Designing a minibinder for a bacterial serine peptidase

The target, a bacterial serine peptidase of the prolyl oligopeptidase family: MINRFIKSSVDSRRLYVMGMSLGGYGTWDIITRRPTTFAAAVPICGGGNASKAPLLAKTPIWAFHGDEDDSVSVSESRRMIAALKKAGGQARYTEYKGVGHNSWVRAFKEPDFLSWIFAQTQSEGPTKAQNRTPTRSRRTWAI

The starting minibinder, 67 residues long: SAYDEVRKFLREKGLRFTYEEIYDDDTDEVVYIEVRIYGDDYNDVEIMVLLVEDEEELLEVLKELLQ

The site centres on a target strand running from Y16 to M20, which pairs with the binder's third strand. Target helices flank it, carrying L22, G23, G26 and T27, as well as F108, F113 and F118. The starting binder also touches the target's tail around W141.

All structures and outcomes here come from a structural model, so they are plausible predictions that no experiment has verified. Every swap is in the binder, and each design is built on and compared with the current lead, the best design so far.

What follows from swapping E to R at position 20 and E to Q at position 57? E20 rests against target R136 and S137, and E57 against target M20.

Prediction: This design is a better predicted binder and becomes the current lead. The pose shifts, Q57 stays on target M20, and R20 has no lasting partner, so the contacts do not explain the gain.

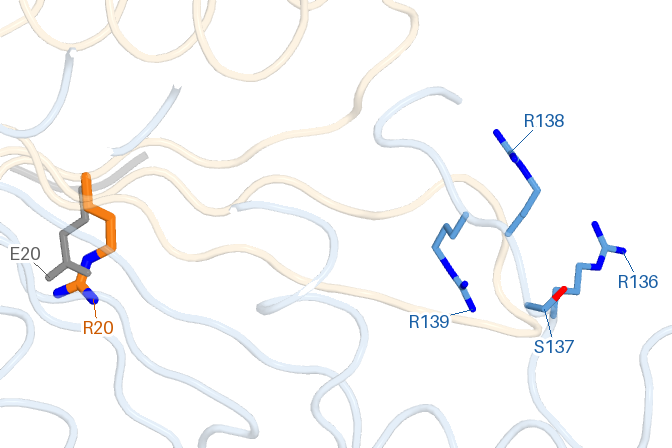
E to R at position 20, with the old side chain gray, the new one orange and target R136 to R139 blue. Throughout, dashed lines are the polar contacts of just the one model drawn; the text goes by what most predictions agree on, which may be fewer bonds.

What about K to F at position 13, L to R at position 15 and L to E at position 50? K13 has no steady contact, L15 grazes target I143, and L50, in the third strand, lies against target M18.

Prediction: The result is a far poorer predicted binder, which cannot be placed reliably on the target. A charge beside the nonpolar target M18 is a plausible cause, though the other swaps may contribute.

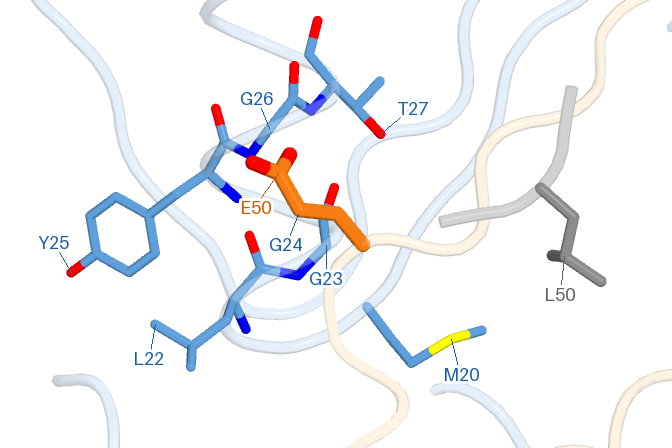
L to E at position 50, with target M20 and L22 to T27.

How does the binder fare with D to P at position 41, E to A at position 46, I to F at position 47 and M to K at position 48? D41 has no regular partner, E46 forms salt bridges with target R14 and R139, I47 pairs with the target backbone, and M48 nestles among target Y16, M18, F118 and W141.

Prediction: It is a far poorer predicted binder, with no convincing pose. Lysine probably suits that hydrophobic patch badly, and alanine cannot form the salt bridges.

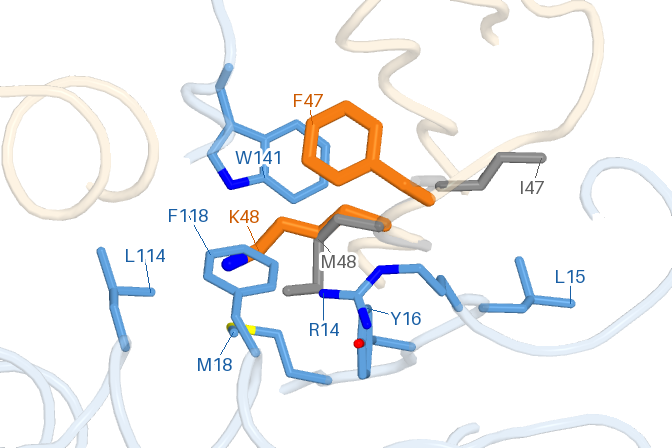
M to K at position 48 and I to F at position 47, with target Y16, M18 and F118.

What comes of L to K at position 15, V to F at position 45, V to T at position 49 and L to V at position 51? L15 and V45 only brush the target. V49 and L51 hydrogen-bond to its strand, and L51 covers target V17, G23 and G26.

Prediction: These swaps give a far poorer predicted binder. In a shifted pose, T49 keeps its backbone bonds, but V51 loses target V17 and the bond to target M20. Valine may be too short for the space beside the glycines.

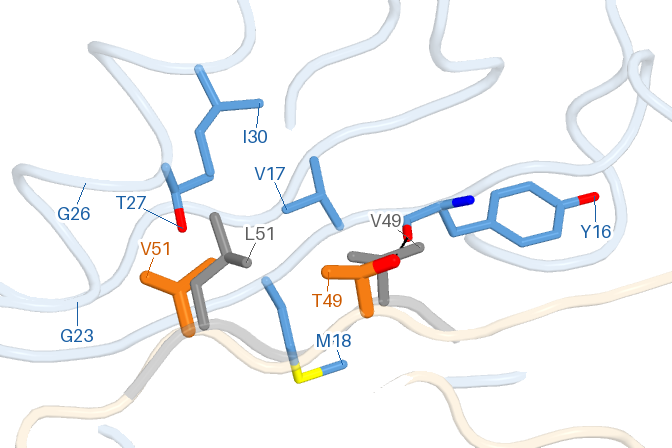
L to V at position 51 and V to T at position 49, with target V17, M18, G23 and G26.

What happens with D to R at position 25, D to I at position 26, N to P at position 43 and V to R at position 49? The first three sit in loops without steady contacts, while V49 touches target V17 and pairs with target Y16 and M18.

Prediction: This is a better predicted binder and the new current lead. The pose shifts, and R49 keeps the pairing while reaching target I30. Its long aliphatic stem may help, but no swap is tested alone.

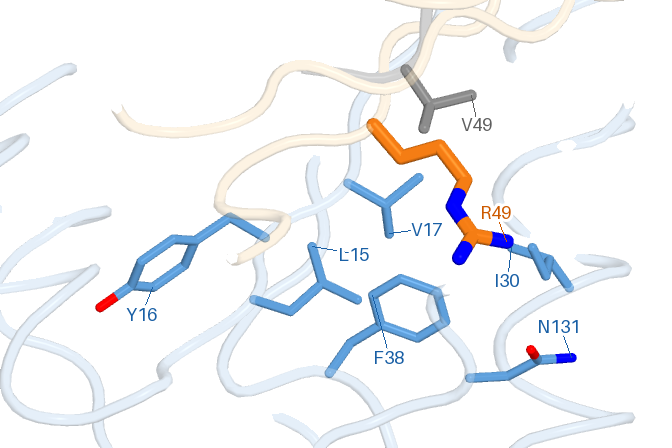
V to R at position 49, with target V17, I30 and F38.

What is the effect of E to L at position 46, M to H at position 48 and V to L at position 61? E46 touches target L15, M48 meets target Y16, M18 and F118, and V61, in the second helix, meets target M20 and F108.

Prediction: The design is a far poorer predicted binder and has no dependable pose. Histidine may be too polar for its patch, or leucine may crowd position 61.

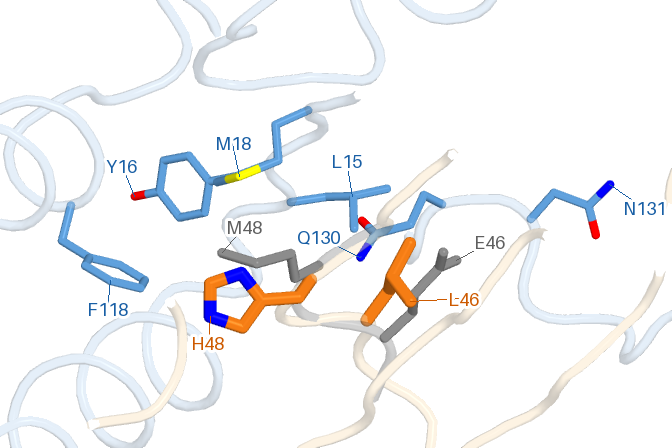
M to H at position 48 and E to L at position 46, with target L15, Y16, M18 and F118.

How about Y to Q at position 23, D to F at position 41, L to N at position 51 and V to L at position 61? Y23 lacks a steady partner, and D41 forms a salt bridge with target K7. L51 covers target V17, G23, G26 and T27, and V61 meets target M20 and F108.

Prediction: A far poorer predicted binder results, its placement uncertain. Polar asparagine probably cannot replace leucine's packing, although the other swaps may share the blame.

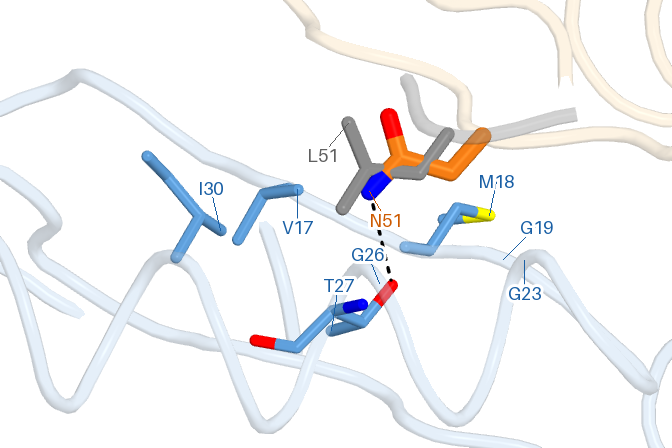
L to N at position 51, with target V17, G23, G26 and T27.

What follows from Y to S at position 3, Y to F at position 23, Y to R at position 32 and L to V at position 51? Y3 and Y23 make no lasting contact. Y32, in the second strand, lies over target L22, G23 and G26, sharing the glycines with L51.

Prediction: This is a far poorer predicted binder. The pose shifts, R32 loses target G23, and V51 packs against that glycine alone. Thinner cover of this helix is a likely cause.

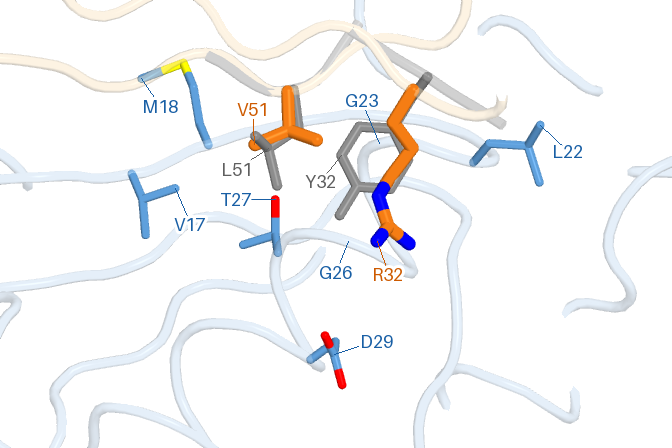
L to V at position 51 and Y to R at position 32, with target L22, G23 and G26.

What do F to Y at position 17 and E to P at position 34 do? F17 has no steady contact in the current lead, and E34 just grazes target I30.

Prediction: They make a far poorer predicted binder with no reliable pose. Contacts explain little, but proline lacks a backbone NH and may disrupt the binder's second strand.

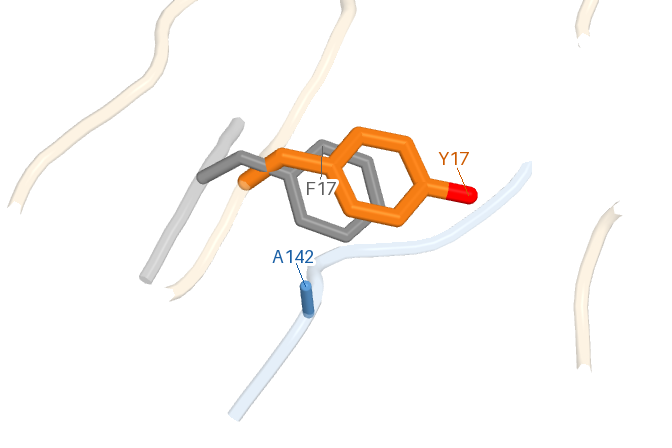
F to Y at position 17, with target A142.

How does the design respond to L to M at position 15, Y to H at position 19 and V to A at position 61? L15 touches target I6, Y19 skims the target's tail, and V61 meets target M20 and F108.

Prediction: It is a better predicted binder and takes over as the current lead. M15 stays on target I6, H19 leaves the tail, and A61 keeps only target F108. Binder E53 gains a hydrogen bond to target S21. Alanine may let the helix settle, though its part is not isolated.

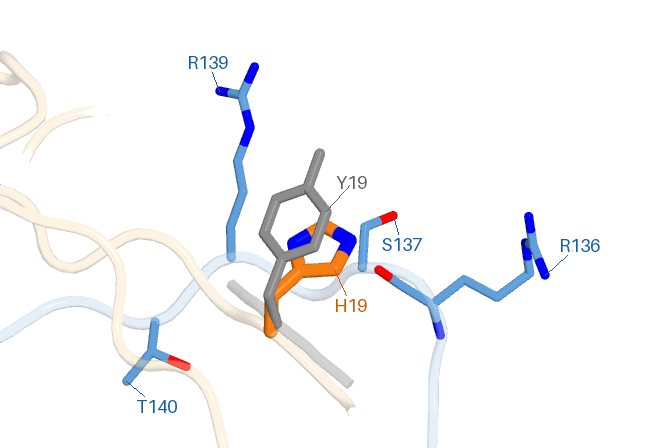
Y to H at position 19, with target R136, S137, R139 and T140.

What about I to V at position 22, R to A at position 25 and L to Y at position 50? Binder I22 has no regular partner, R25 now leans on target I143, and L50 on target M18.

Prediction: The design is a poorer predicted binder. A25 loses the tail contact, while Y50 still meets target M18. Either that loss or tyrosine's bulk could be responsible.

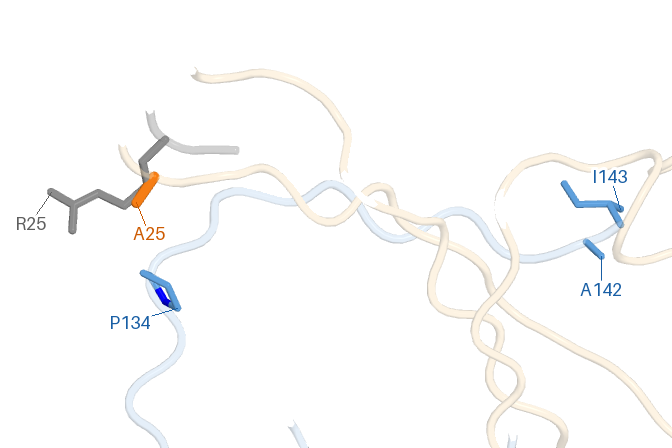
R to A at position 25, with target P134, A142 and I143.

What comes of E to D at position 21, E to L at position 34, V to L at position 45 and E to Q at position 64? E21 and E34 brush target R139 and I30 respectively, V45 touches target V10, and E64 touches target F108.

Prediction: The outcome is a far poorer predicted binder. It docks differently, with L34 pairing with target Y16 and L45 on target F118. A more hydrophobic second strand may encourage this competing arrangement.

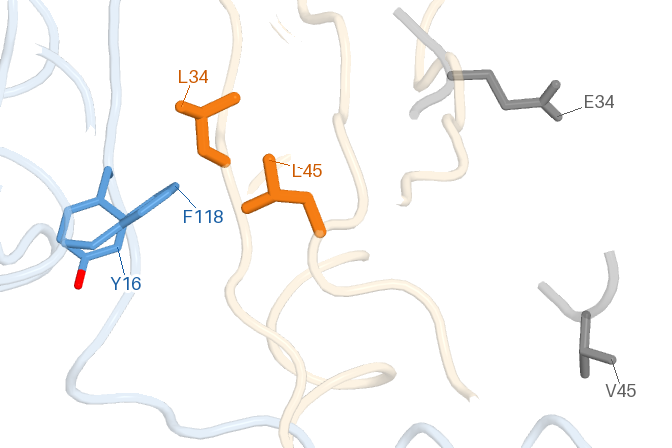
E to L at position 34 and V to L at position 45, with target Y16 and F118.

What happens with D to S at position 24 and L to H at position 51? D24 makes no steady contact, while L51 sits against target V17, G23, G26 and T27.

Prediction: This design is a far poorer predicted binder, lacking a trustworthy pose. Histidine's polar ring probably fits badly where leucine lies.

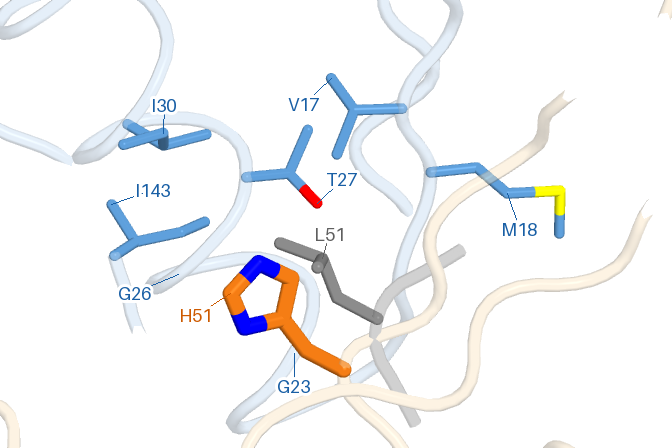
L to H at position 51, with target V17, G23, G26 and T27.

How do Y to M at position 23, E to V at position 53 and L to W at position 65 fare? Y23 skims the target's tail, E53 hydrogen-bonds to target S21 and the L22 backbone, and L65 lies among target M18, F108, F113 and L114.

Prediction: Together they yield a far poorer predicted binder. V53 loses the hydrogen bonds, and W65 keeps leucine's neighbours in a shifted pose. Lost bonds, added bulk or both may be the cause.

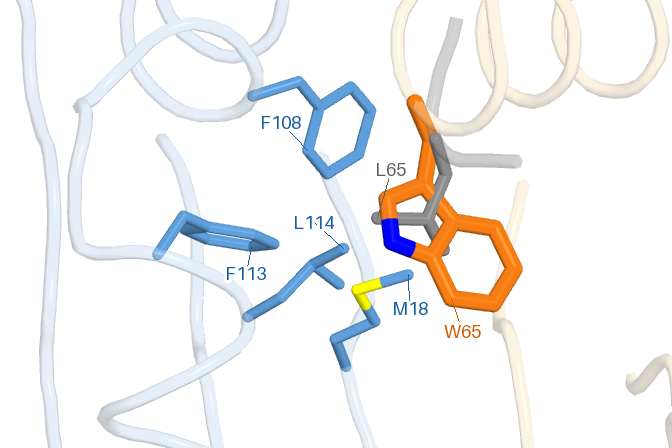
L to W at position 65, with target M18, F108, F113 and L114.

What about E to D at position 53 and L to M at position 65? Again, E53 bonds to target S21 and L22, and L65 occupies the patch around target F113.

Prediction: This is neither a better nor a poorer predicted binder, and the current lead stays. Despite a shift in pose, D53 retains the hydrogen bonds and M65 the packing, suggesting that similar chemistry suffices.

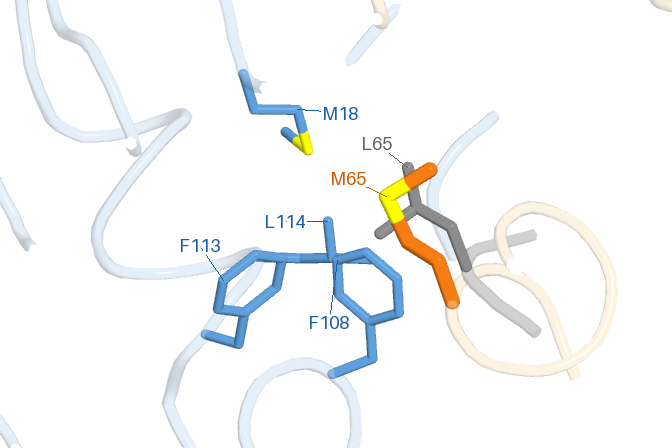
L to M at position 65, with target M18, F108, F113 and L114.

What is the effect of Y to F at position 23 and E to D at position 64? Y23 grazes target T140 and W141, and E64 rests on target F108.

Prediction: The design is about as good a predicted binder as the current lead, which is kept. D64 still meets target F108, and F23 gives up only marginal contacts, which probably matter little.

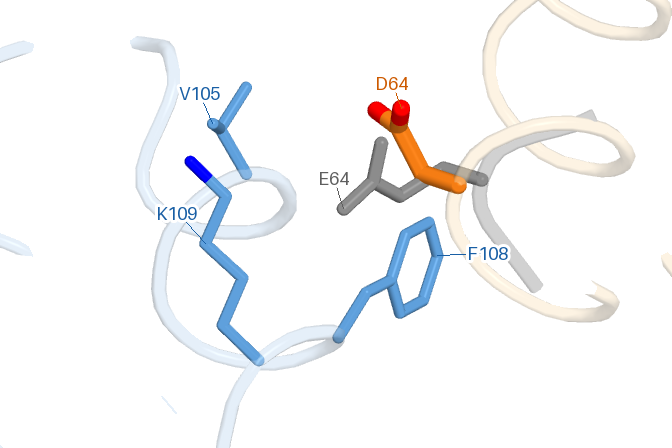
E to D at position 64, with target V105, F108 and K109.

The best design overall, a far better predicted binder than the start, is: SAYDEVRKFLREKGMRFTHREIYDRITDEVVYIEVRIYGDDYPDVEIMRLLVEDEEQLLEALKELLQ

It carries M15, H19, R20, R25, I26, P43, R49, Q57 and A61, and its interface is modelled with confidence.

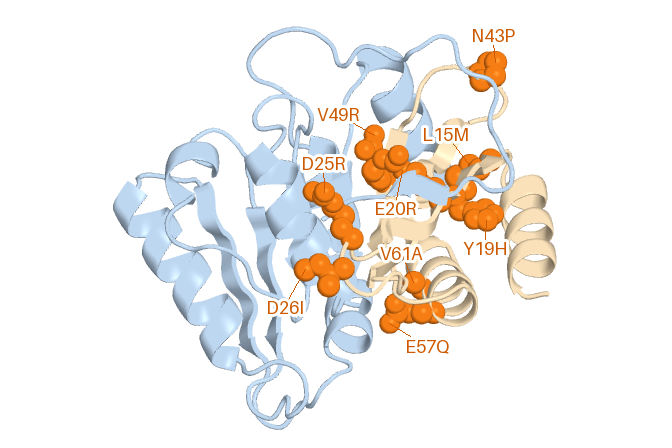
The final complex, with the target pale blue, the binder pale orange and side chains that differ from the start as orange spheres.

The predictions favor a binder strand whose positions 49 and 51 pair with the backbone of target Y16, M18 and M20. They favor leucine at 51 and tyrosine at 32 over target G23 and G26, and nonpolar side chains of moderate size at 48, 50 and 65 around target M18. Position 53 suits an acidic residue that hydrogen-bonds to target S21 and L22, while 49 accommodates arginine and 61 alanine.

Because the swaps come in groups, each preference is an inference. With that caution, the predictions argue against charged or polar residues at 48 and 50, shorter or polar ones at 51, proline in the second strand, added bulk at 61 and 65, and giving up the hydrogen bonds at 53.